# Editing a nanobody against an OmpA-like domain

The target is an OmpA-like domain-containing protein from Pseudomonadota.

Target sequence: MTPTGRTRIDNTLAELKSSGIRLRSISIVGHTDPIGSLEFNQRLSVARANSVRDYLVAQGVPANIIQTEGRGPSELKVTEADCRAQGKAKNRTALIACYEPNRRVDIRAAGEQGG

Starting nanobody, numbered sequentially rather than by antibody convention: EVQLVESGGGLVQAGESLRLSCAASGSLFGVLDMGWYRQPPGKQREGVAAIMFLGDTLYAESVKGRFAISKANAKNTVYLQMNSLRPEDTAVYYCKVALSSSSYWGQGTQVTVSS

Predicted complex (target, then binder):
Amino acid sequence: MTPTGRTRIDNTLAELKSSGIRLRSISIVGHTDPIGSLEFNQRLSVARANSVRDYLVAQGVPANIIQTEGRGPSELKVTEADCRAQGKAKNRTALIACYEPNRRVDIRAAGEQGG
Amino acid sequence: EVQLVESGGGLVQAGESLRLSCAASGSLFGVLDMGWYRQPPGKQREGVAAIMFLGDTLYAESVKGRFAISKANAKNTVYLQMNSLRPEDTAVYYCKVALSSSSYWGQGTQVTVSS
Repeated sequence: MTPTGRTRIDNTLAELKSSGIRLRSISIVGHTDPIGSLEFNQRLSVARANSVRDYLVAQGVPANIIQTEGRGPSELKVTEADCRAQGKAKNRTALIACYEPNRRVDIRAAGEQGG
Repeated sequence: EVQLVESGGGLVQAGESLRLSCAASGSLFGVLDMGWYRQPPGKQREGVAAIMFLGDTLYAESVKGRFAISKANAKNTVYLQMNSLRPEDTAVYYCKVALSSSSYWGQGTQVTVSS
């Protein structure tokens, strides 16, 4: 199995299940690159985070400890300035490829050791 | 690796319909969403529609009610049904597949709507 996206989600889930940590919250934040309208990207980032939440619930995570948020393109890992500094903004196609790391979902779990 | 091939574009009259297809190949585990973007002449690429891996859909306001995104998981194919086409829908349409930390684009298919 080599899926690049869901493998990370599945690994996170496996760690949560095996940890012995009593989970109190899971935060899922969706992000986009800046391609397209801000309005569409905001809605896409929310939908992306919600889809990950729904997957976790289907795998046995309680829904009431999961919070989702979409931040659209407001927190870029790689900006246009970064791409230009790396020589990766010579044309639109190169810039779009350079933005790829911005398309992500961040998952953070918090809990306390049981006992 | 994911490879995407769009088809179904062409020249149509205003009010007519087209159906775009995007066939995906390669490693598709971990896909979070698939979607369609378009680039009108002289404008930036914009989001049109997305479908989450669990089936939820999202549309740009300009196409809501006229366009419908769907997928056939057995064929690894996403579709865009475009009804009631208008000249402003003229664009190159791109298929996109997103994983949690990467994304892939097709080469695009031209849709031209004449009045």

All structures and binding effects here are model predictions, and experiments might show otherwise.

## 1. Position 98

With leucine in place of Ala98 in CDR3, the binder is expected to bind far less tightly. Alanine only grazes the target's Arg48. The variant has no reliable pose, so contacts cannot explain the loss. The starting design remains the template, the best design so far.

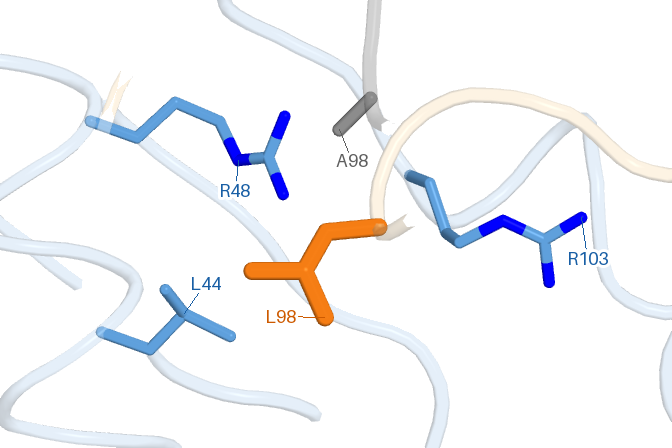
Leucine in place of Ala98 near target Leu44, Arg48 and Arg103, with the old side chain gray, the new one orange and target residues blue. Dashes in these pictures mark polar contacts in a single prediction; the discussion ignores those that don't recur across predictions.

## 2. Position 96

What aspartate in place of Lys96 in CDR3 does to predicted binding is strengthen it. Lysine forms a salt bridge with the target's Asp33 but sits near the like charge of its Arg103. Aspartate pairs with Arg103 instead, and the binder's Trp105 now packs there too. Turning repulsion into attraction probably outweighs the lost bridge. This variant becomes the template.

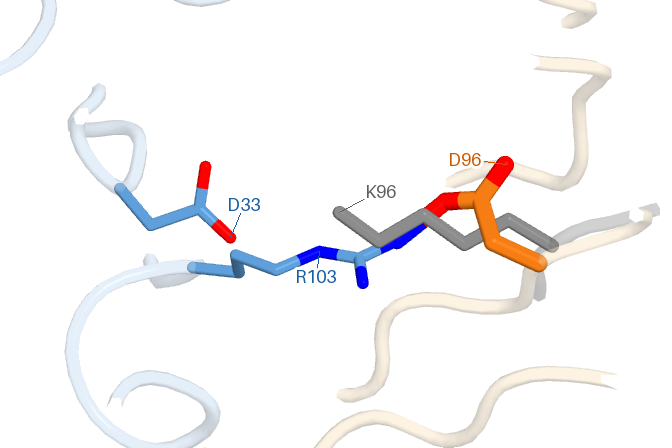
Aspartate in place of Lys96, with target Asp33 and Arg103.

## 3. Positions 58, 97 and 103

Under methionine in place of Leu58, tryptophan in place of Val97 and threonine in place of Ser103, predicted affinity drops sharply. Methionine in CDR2 retains leucine's packing on the target's Phe40, Arg43 and Leu44, and tryptophan, like valine, scarcely reaches target Arg103. Threonine loses serine's hydrogen bonds to target Glu100 as the pose shifts. That is a plausible cause, though not an isolated one. The template stays.

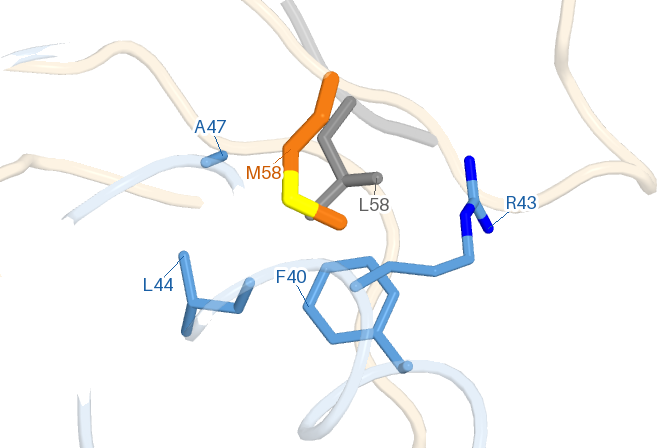
Methionine in place of Leu58, with target Phe40, Arg43, Leu44 and Ala47.

## 4. Positions 97, 98 and 102

Leucine in place of Val97, glycine in place of Ala98 and glutamine in place of Ser102, compared with the template, are predicted to reduce affinity. These CDR3 positions start with only faint contacts. Glycine adds a backbone hydrogen bond to the target's Arg103, but the binder's Trp105 stops packing on that arginine, perhaps a poor exchange. None is kept.

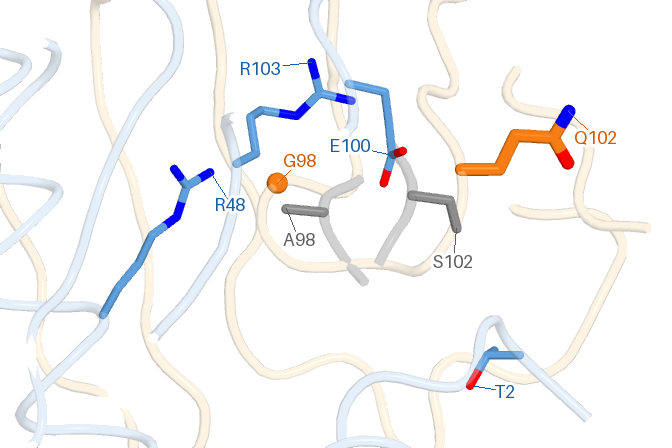
Glycine in place of Ala98 and glutamine in place of Ser102, with target Thr2, Arg48, Glu100 and Arg103.

## 5. Position 102

Owing to glycine in place of Ser102, the modelled complex weakens greatly. Serine merely brushes the target's Thr2, Glu100 and Arg103, so its contacts do not explain why no dependable pose emerges. The template is unchanged.

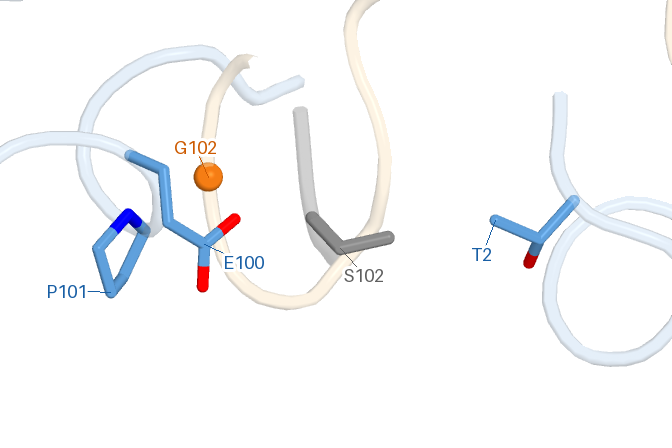
Glycine in place of Ser102, laid onto the template's pose, with target Thr2, Glu100 and Pro101.

## 6. Positions 58, 97 and 103

With tryptophan in place of Leu58, tyrosine in place of Val97 and aspartate in place of Ser103, the binder is expected to bind much less tightly. No convincing pose remains. Tryptophan might crowd leucine's site, and aspartate would bring negative charge beside the target's Glu100, but these effects cannot be separated. The edits are dropped.

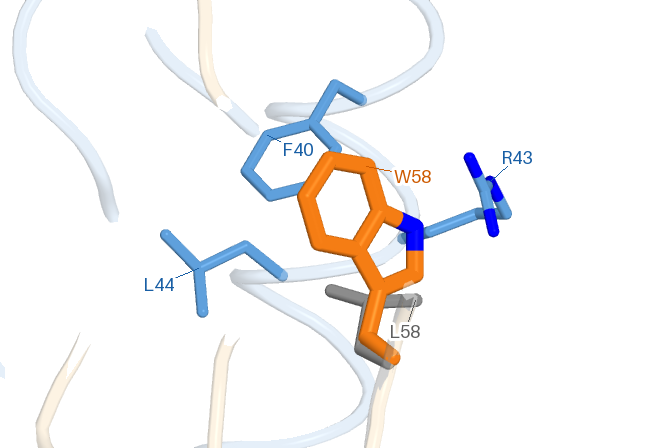
Tryptophan in place of Leu58, laid onto the template's pose, with target Phe40, Arg43 and Leu44.

## 7. Positions 30 and 53

What phenylalanine in place of Gly30 and leucine in place of Phe53 do to predicted binding is leave it about as is. In CDR1, position 30 trades backbone hydrogen bonds with the target's Met1 and Thr2 for packing on its Ile9 and Tyr55. In CDR2, leucine still packs on Tyr55, while a backbone hydrogen bond replaces packing on target Ser51. Gains and losses may cancel, and the template stays.

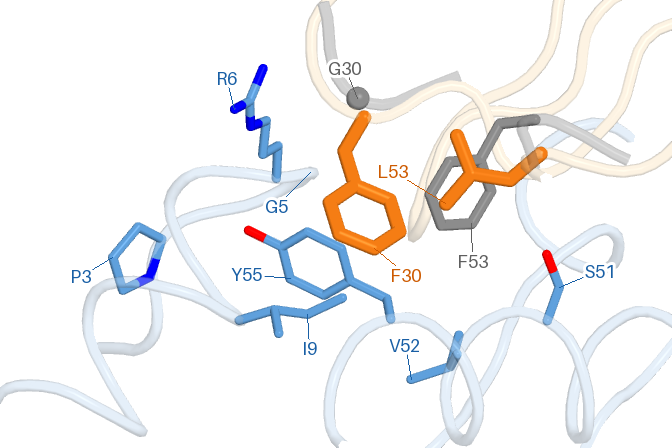
Phenylalanine in place of Gly30 and leucine in place of Phe53, with target Ile9, Ser51 and Tyr55.

## 8. Positions 30 and 98

Under phenylalanine in place of Gly30 and leucine in place of Ala98, computed affinity falls steeply. Without a trustworthy pose, there is no telling what replaces glycine's backbone bonds or alanine's light contacts. Neither edit is taken up here.

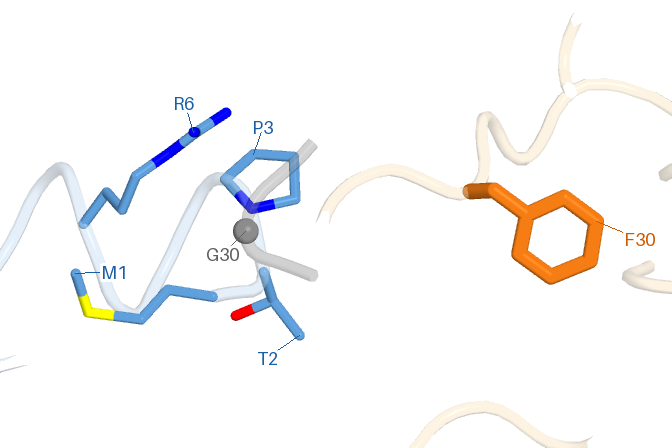
Phenylalanine in place of Gly30, laid onto the template's pose, with target Met1, Thr2, Pro3 and Arg6.

## 9. Position 98

Leucine in place of Ala98, compared with the template that now carries Asp96, is predicted to reduce affinity greatly. Alanine lies just within reach of the target's Arg48 and Arg103, and leucine again yields no reliable pose. Asp96 is evidently not enough to accommodate it, so the template holds.

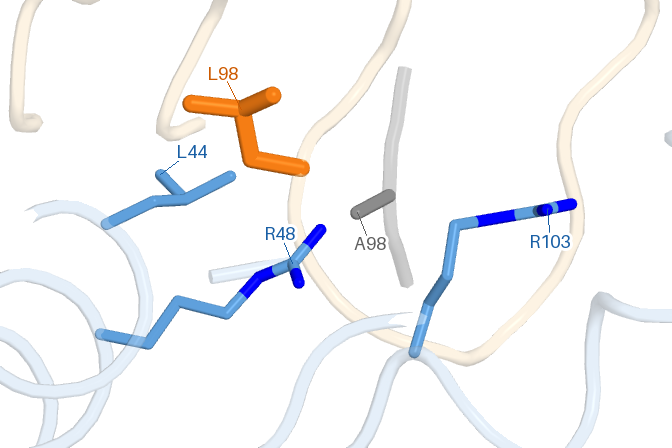
Leucine in place of Ala98, with target Leu44, Arg48 and Arg103.

## 10. Positions 29 and 100

Owing to serine in place of Phe29 and glycine in place of Ser100, the modelled complex ends up about as strong as before. Position 29 gives up a backbone bond to the target's Thr2 and packing on Pro3, while position 100 stops packing on target Met1. These contacts with the target's N-terminus appear dispensable. The template is retained.

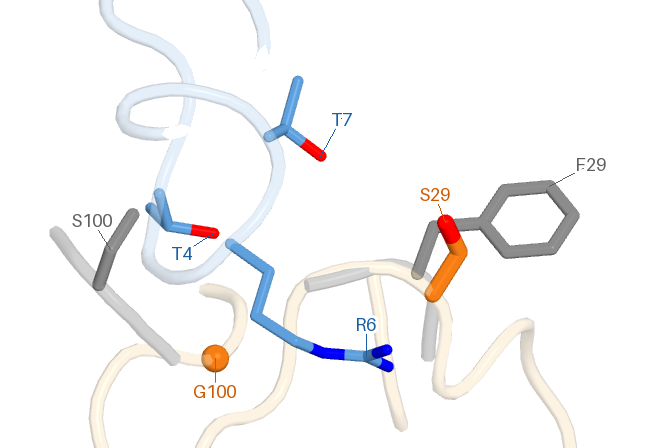
Serine in place of Phe29 and glycine in place of Ser100, with the template laid onto the new pose, near target Thr4, Arg6 and Thr7.

## 11. Positions 29, 32 and 99

With tyrosine in place of Phe29, phenylalanine in place of Leu32 and valine in place of Leu99, the binder is expected to bind less tightly. Tyrosine hydrogen-bonds to the target's Asp10 and Tyr55, phenylalanine moves from target Met1 and Val105 to Ile9 and Val52, and position 99 stops packing on target Thr2. The new contacts look reasonable and do not explain the decline. The variant is set aside.

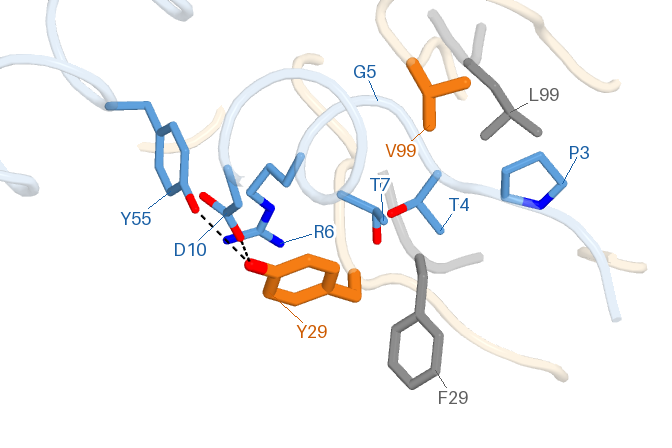
Tyrosine in place of Phe29 and valine in place of Leu99, with target Thr4, Arg6, Thr7, Asp10 and Tyr55.

## 12. Position 103

What valine in place of Ser103 does to predicted binding is weaken it severely. Serine hydrogen-bonds to the target's Glu100 through both backbone and side chain, and packs on target Arg103. Valine gives no credible pose, plausibly because it is branched and lacks the hydroxyl. Serine stays.

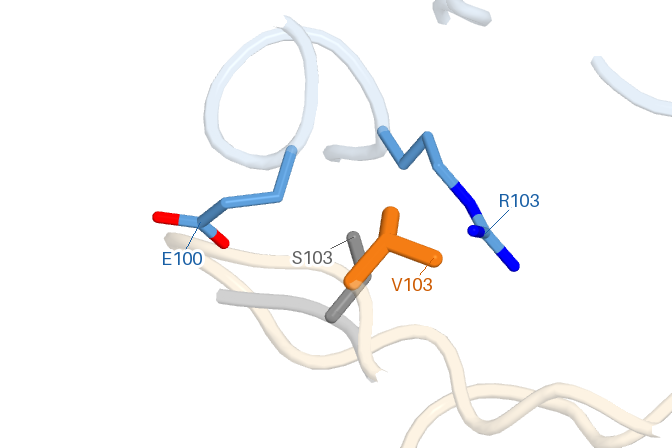
Valine in place of Ser103, laid onto the template's pose, with target Glu100 and Arg103.

## 13. Position 30

Under threonine in place of Gly30, predicted affinity moves downward. Glycine's backbone bonds to the target's Met1 and Thr2 give way to a hydrogen bond with its Gly5 backbone and packing on Ile9. Threonine may repay the lost bonds too poorly, and is not kept.

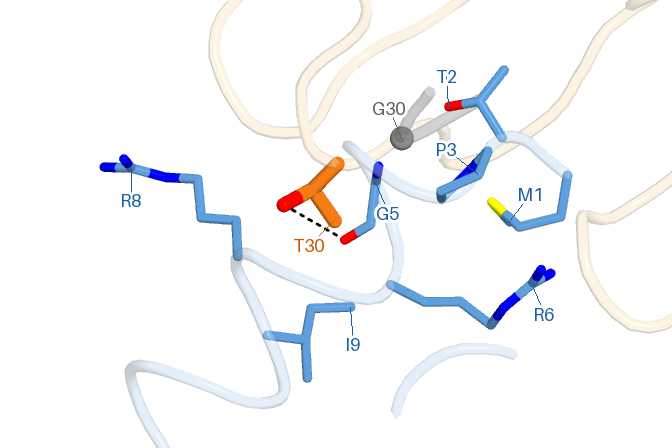
Threonine in place of Gly30, with target Met1, Thr2, Gly5 and Ile9.

## 14. Positions 53 and 98

Leucine in place of Phe53 and leucine in place of Ala98, compared with the template, are predicted to enhance affinity. Position 53 loses its packing on the target's Tyr55 and only skims Ser51. Leu98 now packs on target Arg48 and Arg103, whose long stems suit an aliphatic partner. Since Leu98 alone is unfavorable, the smaller residue at 53 may let the binder settle so that it fits. This variant becomes the template.

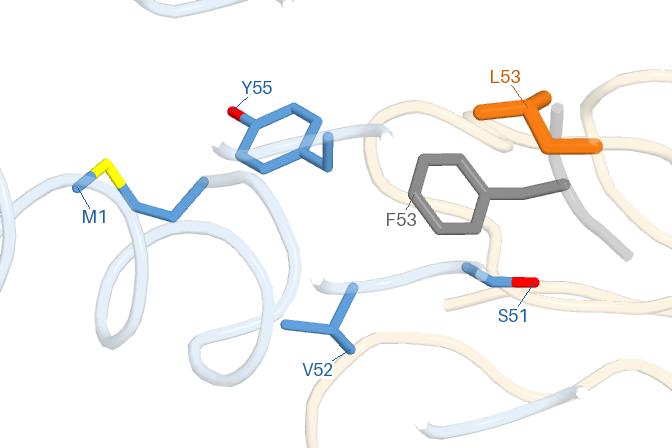
Leucine in place of Phe53, with target Met1, Ser51, Val52 and Tyr55.

## 15. Positions 29, 30 and 102

Owing to serine in place of Phe29, phenylalanine in place of Gly30 and glycine in place of Ser102, the modelled complex strengthens. In this template, positions 29 and 30 hardly touch the target's Arg6. Ser29 makes no lasting contact, Phe30 packs on target Tyr55, and position 102 still just brushes target Glu100. The aromatic packing may help, but no edit can be credited alone. All three enter the template, including the glycine that was harmful by itself in variant 5.

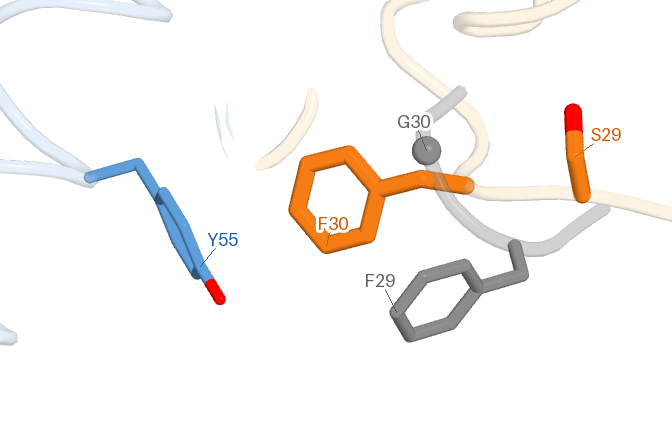
Serine in place of Phe29 and phenylalanine in place of Gly30, with the previous template laid onto the new pose, beside target Tyr55.

## 16. Positions 52, 58 and 103

With tyrosine in place of Met52, aspartate in place of Leu58 and histidine in place of Ser103, the binder is expected to bind far less tightly. The edits disturb packing on the target's Ala47 and Ser51, packing around its Phe40, and bonding to its Glu100. Any could account for the lack of a reliable pose. The template stands.

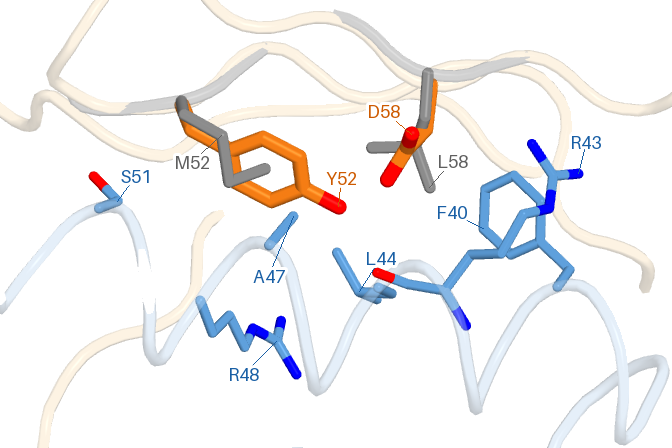
Tyrosine in place of Met52 and aspartate in place of Leu58, laid onto the template's pose, with target Phe40, Leu44, Ala47 and Ser51.

## 17. Position 98

What alanine in place of Leu98 does to predicted binding is weaken it. Leucine here packs on the target's Arg48 and Arg104, whereas alanine only grazes Arg48. This reversal isolates leucine's contribution, which probably comes from filling that space in the current template. Leucine stays.

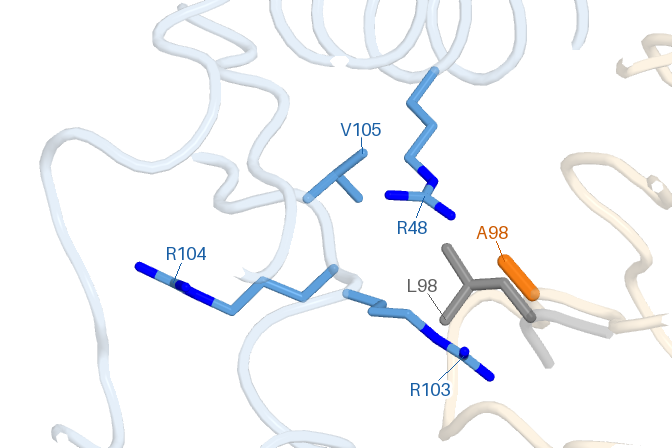
Alanine in place of Leu98, with target Arg48, Arg103, Arg104 and Val105.

## 18. Positions 98 and 104

Under phenylalanine in place of both Leu98 and Tyr104, computed affinity declines. Phe98 keeps leucine's partners and adds the target's Val105, while position 104 remains marginal. The binder's Ser103, however, stops packing on target Arg103. The larger ring may displace CDR3, though the second edit could also matter. Neither is kept.

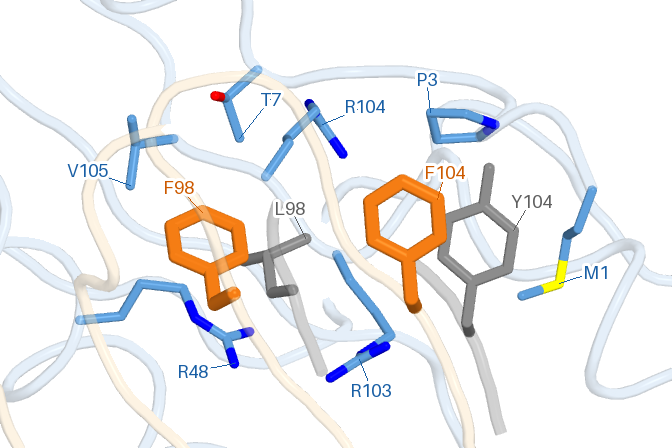
Phenylalanine in place of Leu98 and Tyr104, with target Arg48, Arg103, Arg104 and Val105.

## 19. Positions 96, 101 and 103

Tryptophan in place of Asp96, glutamine in place of Ser101 and tyrosine in place of Ser103, compared with the template, are predicted to reduce affinity. Tryptophan packs on the target's Leu44 but forfeits the salt bridge to its Arg103. Tyrosine keeps the backbone bond to target Glu100 while losing serine's other hydrogen bonds, and glutamine adds almost nothing. Packing seems a poor substitute for these polar contacts, and the template stays.

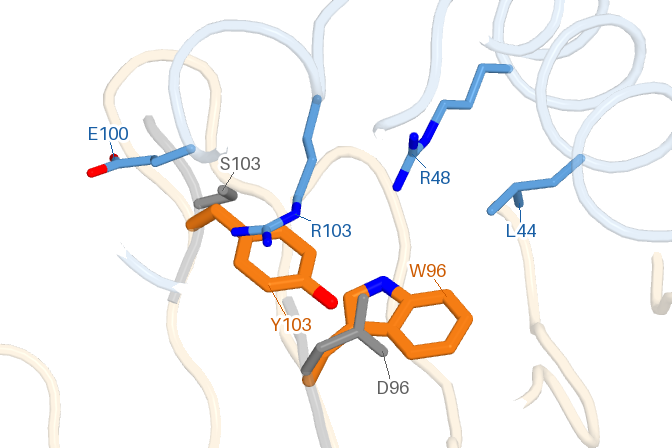
Tryptophan in place of Asp96 and tyrosine in place of Ser103, with target Leu44, Arg48, Glu100 and Arg103.

## The final design

Variant 15 is the best overall, with a confidently modelled interface and much stronger predicted binding than the start. It carries Ser29, Phe30, Leu53, Asp96, Leu98 and Gly102.

Final sequence: EVQLVESGGGLVQAGESLRLSCAASGSLSFVLDMGWYRQPPGKQREGVAAIMLLGDTLYAESVKGRFAISKANAKNTVYLQMNSLRPEDTAVYYCDVLLSSGSYWGQGTQVTVSS

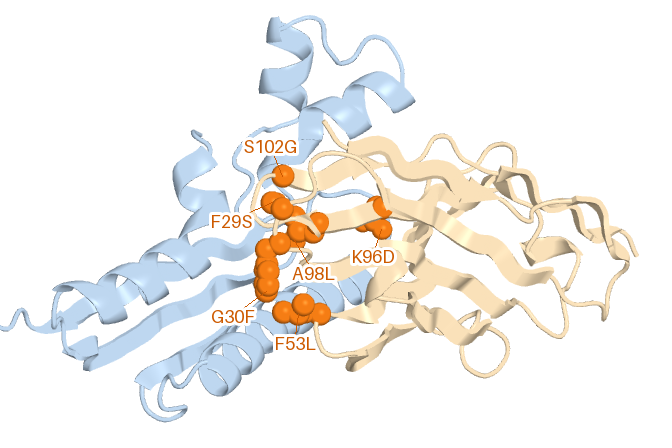
The final complex, with the target pale blue, the binder pale orange and side chains that differ from the start as orange spheres.

## What this target wants

The predictions favor acidic partners for the target's arginines: binder Asp96 for Arg103, alongside the unedited binder Asp33 for Arg48. They also favor a small hydroxyl side chain at binder position 103, bonding to target Glu100. Every variant replacing that serine fares worse, although only valine is tested alone.

Along the target helix spanning Phe40 to Tyr55, the favored design offers hydrophobic packing from Leu58, Met52, Leu53 and Phe30, with framework Arg45 and Trp105 making further contacts elsewhere. Leucine at 98 suits the stems of target Arg48 and Arg104, but is favored only in designs that also have leucine at 53.

The predictions argue against positive charge at binder position 96, trading polar contacts for bulk, and relying on the target's N-terminus. They also warn against judging an edit apart from its background, since Leu98 and Gly102 each hurt alone yet belong to the best design.